User: The target is 5-carboxymethyl-2-hydroxymuconate isomerase from Robiginitomaculaceae, possibly one domain of it, and the binder is a nanobody.

Target sequence: MPHIIVEHSKGIAKTLYIQRLLGHLHEAAMAMPALPTGGIRTRAQSFERYRVGDGVLGREFIYITVRIGQGREDATKREIGDVLFKVLTDFTKEHFDAGNPLSLGLELQEIKKDWTWKKNNIHDIIKGTSNG

Starting nanobody: QVQLVESGGGLVQAEGSLRLSCLVSGDISKIYLMGWYRQAPGKQREFVARIFSFGMTGYADSVRGRFTISKDNSKKTLYLQMGSLQPEDTAVYYCRLLTGKEYWGQGTQVTVSS

Computed backbone of the complex, before any changes:
């Protein structure tokens, strides 16, 4: 049950189309076999009240939290982090090239198998539509 | 019944160029991520380059600026243009396709002589 959670300053959304970033992250996640498509949840939260670094106005941030079920090998987890962070860094390249202040980050977290509850019919619906 | 067939490998002098091709065949509705990996004798297979369906590319630091990955969706072909080749680039090069499933080609040998 993969979560891809984008938290960002409201200010960065004036110059970057966050919905497109979500689309790119979601497509990248669907490409990876370790992330079952029917369980992927990609979303964003905008923060109106924030400070970054030294607190001067115009400092912006984007942070991604990736949460996946435990049990994957370290190499697989590293690939997930690398691929998704590359999407973010490439998406924001022009912002950095212009010298505009921006702080990026990504963290991968594991969900303990015994402490998650799920009910999801999206896997089955996807299978039904691929047959139709 | 997806198959990946690499071609374009061979022997080339140092500072030379090669272009690798990877032909994708089979019933594939969507290709989300494609890439090139390489494996030198006695070493682990390593990442070289990747390209997302939406056009973004990524490169290993060791090849950045020398290699260019691209794709032709109409021909279902992935390319790796390799320039300024060095003996350290000698390896078997593999095409990798991610569609929600993982596919690998059988590889093509690249040998760079000094």
């Amino acid at each position: 049950m993969p979560h891809i959670i984008v938290e960002h300053s409201k200010g960065i959304a004036k110059t970057l189309y966050i919905q497109r970033l979500l689309g790119h992250l979601h497509e990248a996640a669907m490409a990876m076999p370790a992330l079952p498509t029917g369980g992927i949840r990609t979303r964003a939260q905008s923060f109106e009240r924030y400070r970054v670094g030294d607190g001067v106005l115009g400092r912006e941030f984007i942070y991604i939290t990736v949460r996946i079920g435990q049990g994957r090998e370290d190499a697989t987890k590293r690939e997930i982090g690398d691929v998704l962070f590359k999407v973010l860094t490439d998406f924001t390249k022009e912002h950095f090239d212009a010298g505009n202040p921006l702080s990026l980050g990504l963290e991968l977290q594991e969900i303990k198998k015994d402490w998650t509850w799920k009910k999801n019919n999206i896997h089955d619906i996807i299978k039904g539509t691929s047959n139709g | 019944q997806v198959q990946l067939v690499e071609s374009g490998g061979g022997l080339v002098q140092a500072e030379g160029s090669l272009r690798l091709s990877c032909l994708v065949s089979g019933d594939i509705s969507k290709i989300y991520l494609m890439g090139w990996y390489r494996q030198a004798p006695g070493k682990q297979r390593e990442f070289v380059a990747r390209i997302f369906s939406f056009g973004m590319t990524g490169y290993a630091d060791s090849v950045r600026g020398r290699f260019t990955i691209s794709k032709d969706n109409s021909k279902k072909t992935l390319y790796l243009q390799m320039g300024s080749l060095q003996p350290e680039d000698t390896a078997v090069y593999y095409c990798r396709l991610l569609t929600g499933k993982e596919y690998w080609g059988q590889g093509t040998q690249v040998t760079v002589s000094s």

Where is the site?

Advisor: It spans two helical stretches of the target, H24 to A31 and E79 to D90, plus loop residues M32 and P33. Numbering is sequential along each chain, not by an antibody scheme. All structures and binding effects here are computed, not measured.

User: What do the nanobody swaps M to S at position 56 and L to E at position 98 do?

Advisor: The candidate ranks lower than the template, meaning the best design so far. M56 in CDR2 rests against target V87, D90 and F91, and L98 in CDR3 against target A31 and P33. With both polar, no reliable pose emerges, plausibly because hydrophobic contact is lost.

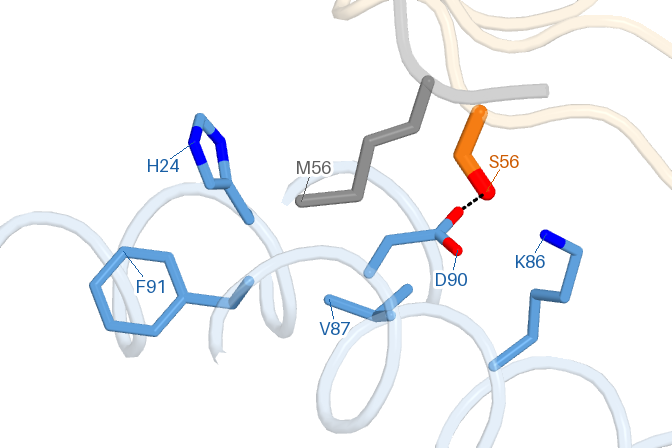
M to S at position 56, with the old side chain gray, the new one orange, and target V87, D90 and F91 blue. In every panel, a dashed line is a polar contact in that particular model; the text counts only contacts that most of the models share.

User: And R to I at position 50 with F to Y at position 54?

Advisor: Predicted affinity falls. In CDR2, R50 grazes target V83 and F54 lies against target H24 and E27. The candidate has no dependable placement, and the effects of removing a charge and adding a hydroxyl cannot be separated.

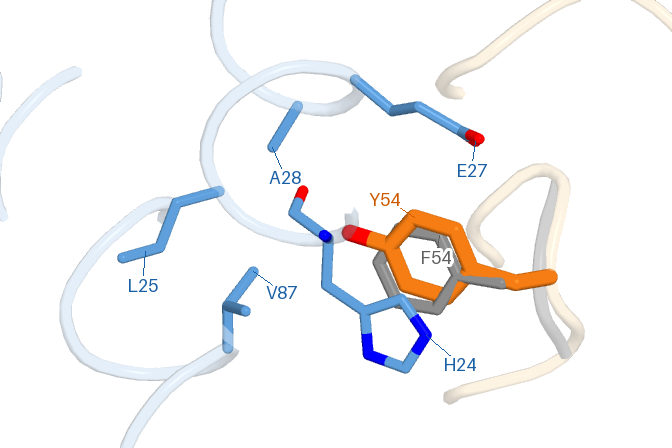
F to Y at position 54, overlaid on the template's pose, with target H24, E27 and A28.

User: What about Y to G at position 32?

Advisor: It ranks about level, so the template stays. This CDR1 tyrosine covers target M30 and A31, whereas glycine only brushes A31. The ring apparently contributes little overall.

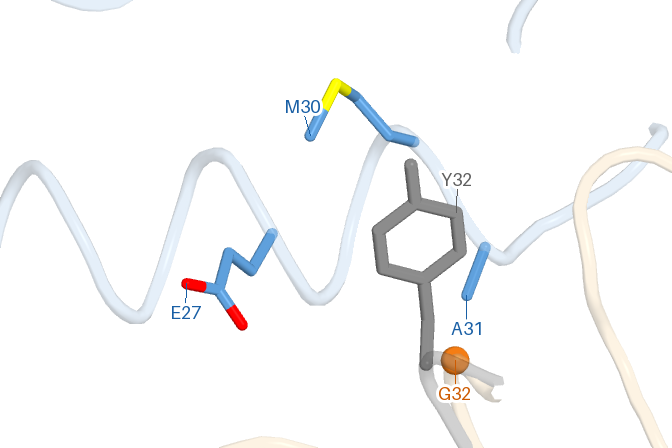
Y to G at position 32, with target E27, M30 and A31.

User: L to R at position 33, plus G to V at position 100?

Advisor: The pair is computed to be unfavorable. L33 in CDR1 lightly touches target A31 and V83, while G100 in CDR3 hydrogen-bonds backbone to backbone with target M30 and A31. The new pose is uncertain; either charge near nonpolar residues or crowding of the backbone could be responsible.

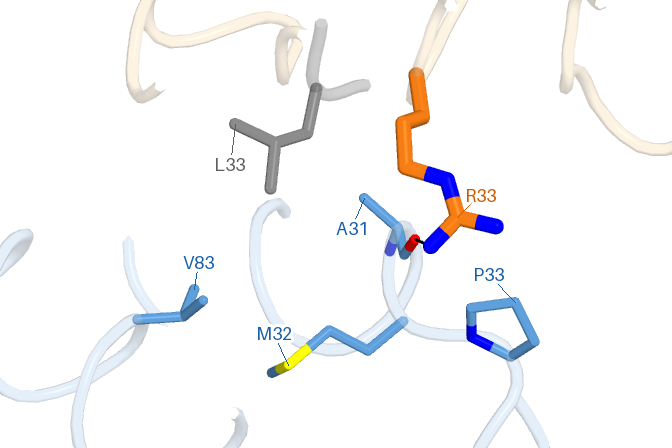
L to R at position 33, with target A31, M32 and V83.

User: R to L at position 50, with G to R at position 100?

Advisor: This is expected to be a weaker binder, and it has no convincing pose. Arginine may obstruct the backbone approach that glycine allows, though the swap near target V83 could also matter.

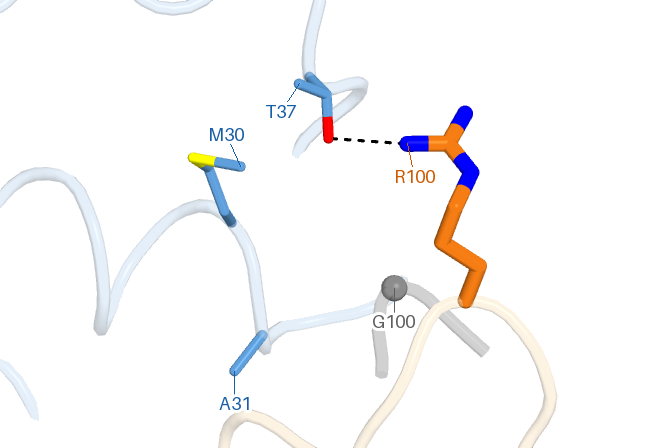
G to R at position 100, with target M30, A31 and T37.

User: How do F to N at position 54 and M to T at position 56 fare?

Advisor: They are predicted to diminish binding. Smaller polar groups replace the side chains covering target H24, E27, V87, D90 and F91, and the placement becomes unreliable. CDR2 probably needs some of that nonpolar bulk.

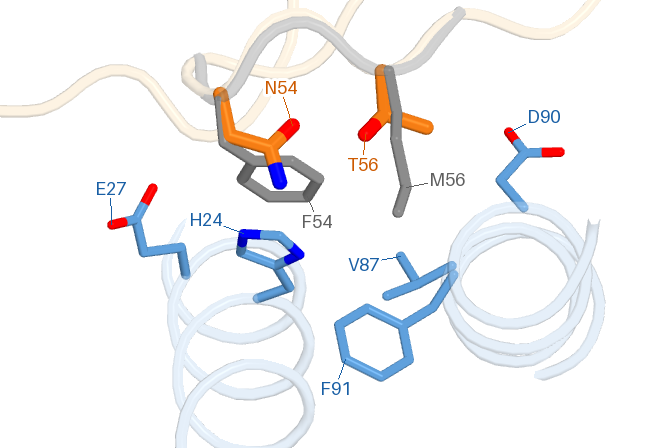
F to N at position 54 and M to T at position 56, overlaid on the template's pose, with target H24, E27, V87 and D90.

User: S to T at position 53 and T to Y at position 57?

Advisor: The candidate ranks lower. In CDR2, S53 hydrogen-bonds to target E27, and T57 skims target K86 and D90. Both swaps add bulk, but without a trustworthy pose the cause stays open.

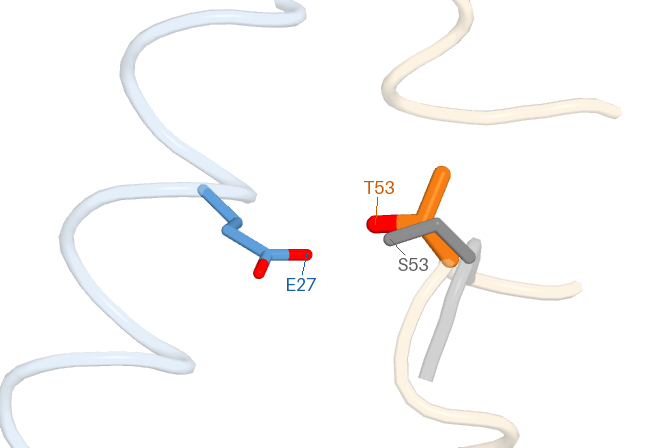
S to T at position 53, overlaid on the template's pose, with target E27.

User: What does R to S at position 50 do alone?

Advisor: Predicted affinity falls, and the nanobody has no clear placement. R50 therefore seems to matter, although its faint contact with target V83 does not explain why.

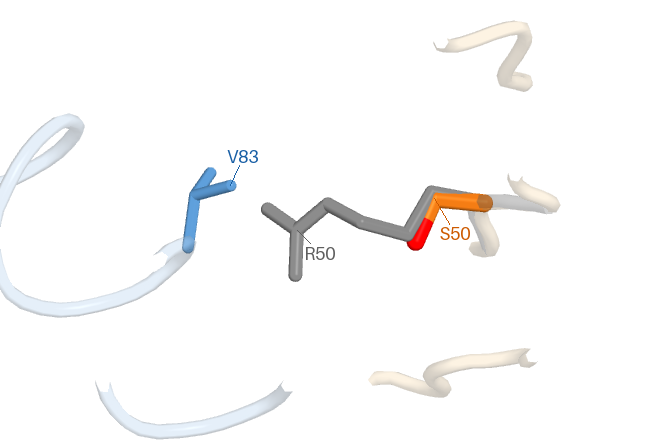
R to S at position 50, overlaid on the template's pose, with target V83.

User: And G to L at position 100?

Advisor: It is computed to be unfavorable. Like the valine and arginine candidates, it lacks a dependable pose, suggesting that backbone pairing with target M30 and A31 needs glycine's small size or flexibility.

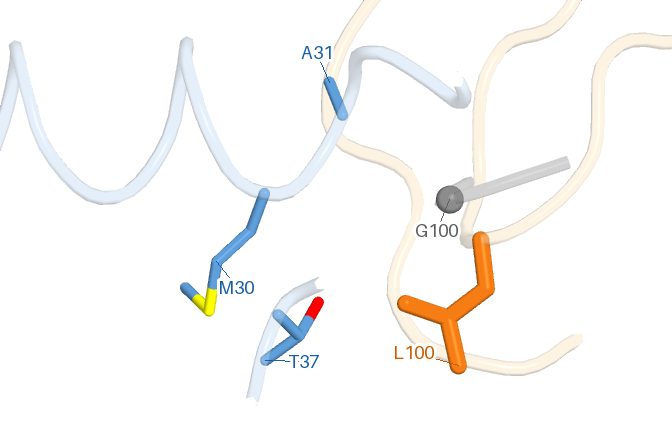
G to L at position 100, overlaid on the template's pose, with target M30, A31 and T37.

User: Y to F at position 32, together with K to V at position 101?

Advisor: A weaker binder is expected, with its pose unresolved. Y32 lies on target M30 and A31, and K101 in CDR3 just reaches target P33. Since position 32 tolerates glycine, losing the lysine is the likelier cause, though it is not tested alone.

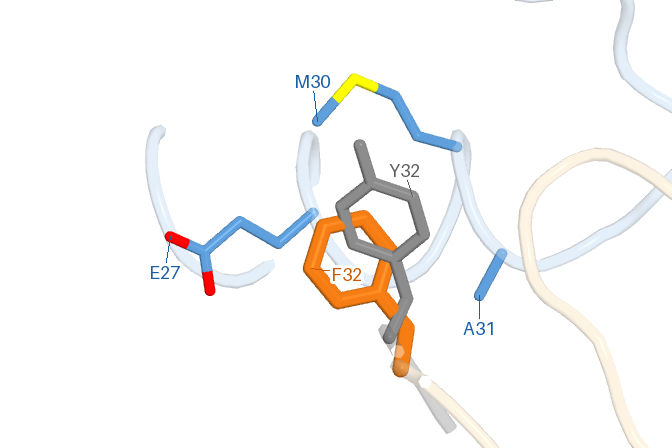
Y to F at position 32, with target E27, M30 and A31.

User: What about L to I at position 33?

Advisor: Predicted affinity rises sharply, and this becomes the template. Where leucine only grazes target A31 and V83, isoleucine nestles against A28 and A31. Branching nearer the backbone probably fills the space above these small alanines better.

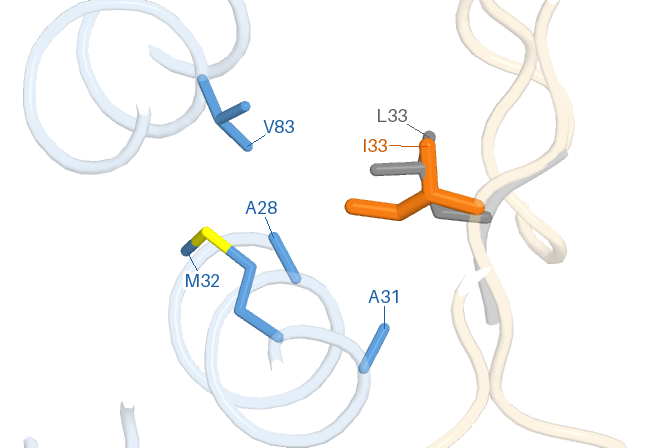
L to I at position 33, with target A28, A31 and V83.

User: And L to I at position 98?

Advisor: It ranks far lower. Both side chains meet target P33, but nanobody I33 loses target A28 while nanobody I31 gains target A31. The different branching may shift how CDR1 sits.

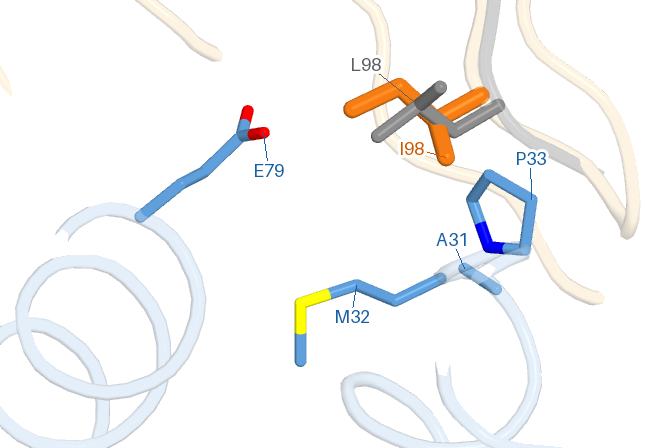
L to I at position 98, with target A31, M32 and P33.

User: R to A at position 96?

Advisor: This is predicted to diminish binding greatly. R96 in CDR3 forms a salt bridge with target E79, which alanine cannot make. No reliable pose remains, so the charge pair looks like an anchor.

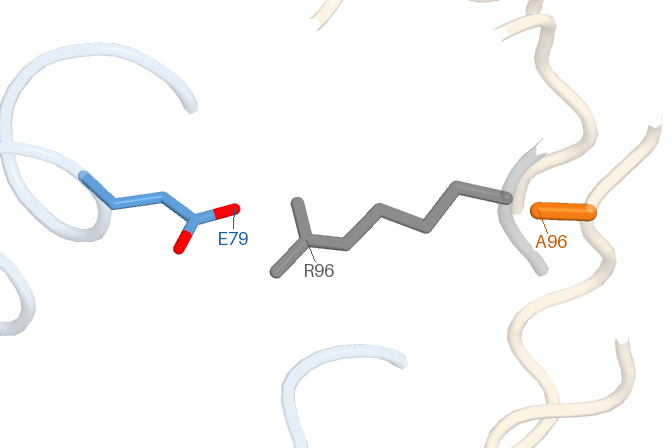
R to A at position 96, with target E79.

User: How about T to I at position 57 with L to M at position 98?

Advisor: The pair is predicted to boost binding, and both swaps enter the template. T57 only brushes target D90, whereas I57 makes a backbone hydrogen bond to target K86, which nanobody F52 now contacts too. Flexible, unbranched M98 keeps leucine's contact with target P33. Neither swap can take sole credit.

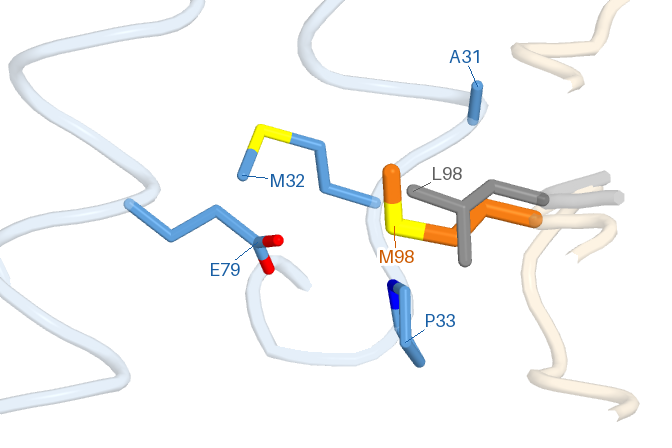
L to M at position 98, with target A31, M32 and P33.

User: G to D at position 58?

Advisor: Predicted affinity is essentially unchanged, so the swap is not kept. This CDR2 aspartate leans on target K86, which glycine scarcely reaches. Nanobody Y32 gains target M30 and A31, and nanobody S53 hydrogen-bonds to target E27. Meanwhile nanobody I31 loses target E27 and M30, and I33 loses target A28. These changes may cancel.

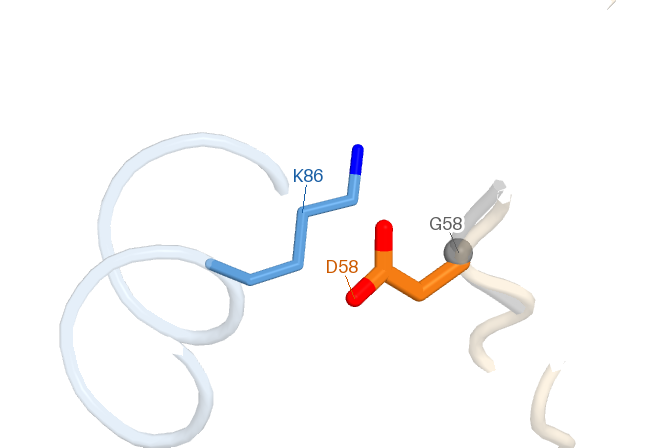
G to D at position 58, with target K86.

User: M to L at position 34, combined with G to D at position 58?

Advisor: This candidate ranks higher and becomes the template. D58 again meets target K86, a reasonable neighbor for an acid. Nanobody M56 trades target F91 for K86, while F52 loses target K86 and I33 loses target A28. Neither residue at CDR1 position 34 steadily touches the target. Since D58 alone is neutral, L34 may help indirectly, perhaps through internal packing or together with D58.

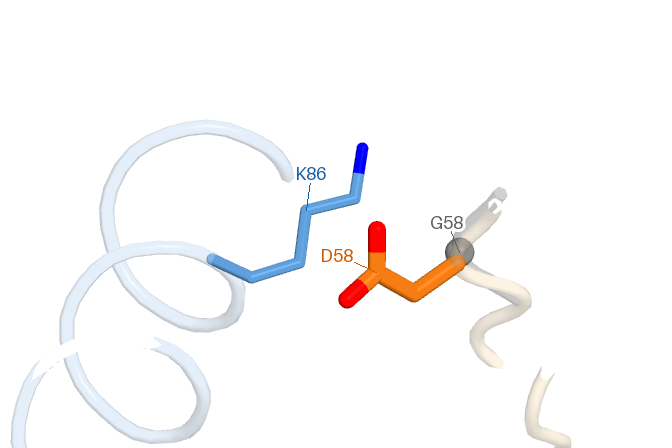
G to D at position 58, shown with target K86.

User: What does M to R at position 98 do?

Advisor: It is computed to be strongly unfavorable. Methionine lies against target M32 and P33; arginine keeps P33, loses M32 and adds a salt bridge to target E79. That bridge apparently cannot repay putting charge on a nonpolar patch.

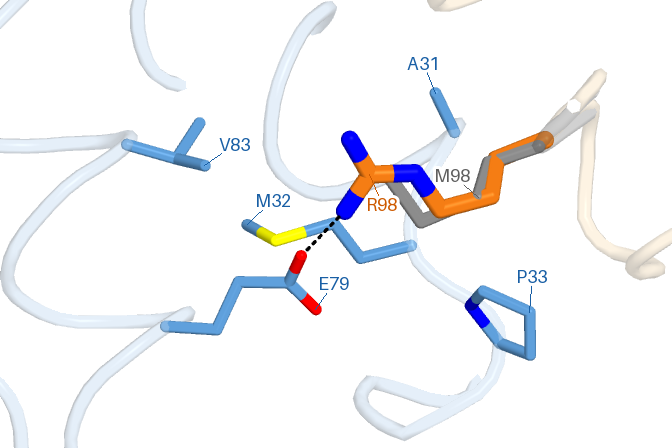
M to R at position 98, with target M32, P33 and E79.

User: R to Y at position 50, with E to M at position 102?

Advisor: The candidate is expected to be a weaker binder, so the template stays. Y50 settles on target V83 and M102 in CDR3 on target P33, where the old residues make only glancing contact. The added packing does not explain the drop, although every candidate lacking R50 ranks lower.

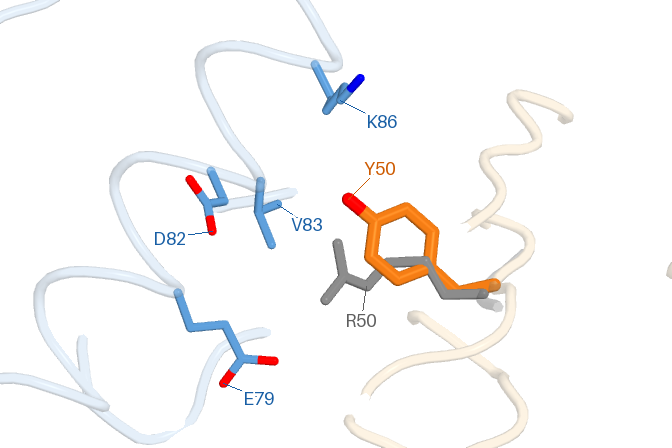
R to Y at position 50, with target E79, V83 and K86.

User: Which design is best overall?

Advisor: It carries L to I at position 33, M to L at position 34, T to I at position 57, G to D at position 58 and L to M at position 98. It ranks far higher than the start, with a confidently predicted interface.

Its sequence: QVQLVESGGGLVQAEGSLRLSCLVSGDISKIYILGWYRQAPGKQREFVARIFSFGMIDYADSVRGRFTISKDNSKKTLYLQMGSLQPEDTAVYYCRLMTGKEYWGQGTQVTVSS

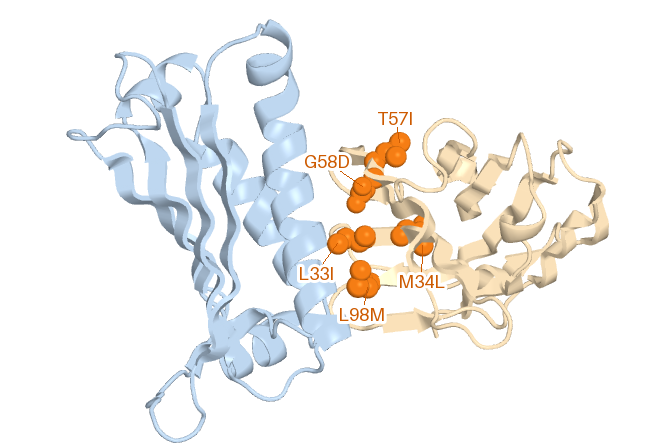
The final complex, with the target pale blue, the nanobody pale orange and side chains that differ from the start as orange spheres.

User: What does this target want from a binder?

Advisor: The predictions favor closely fitted nonpolar side chains: isoleucine at 33 against target A31, and methionine at 98 against target M32 and P33. In CDR2, F52 covers target A28 and V83, F54 covers H24 and E27, and M56 covers K86, V87 and D90, though none of the three is tested alone. The polar anchors appear to be arginine at 96, paired with target E79, and glycine at 100, whose backbone bonds to target A31. The predictions also favor keeping R50, while L34, I57, D58 and M98 show gains only in combinations.

They disfavor arginine or isoleucine at 98, bulky side chains at 100, small polar residues at both 54 and 56, and removing the salt bridge at 96.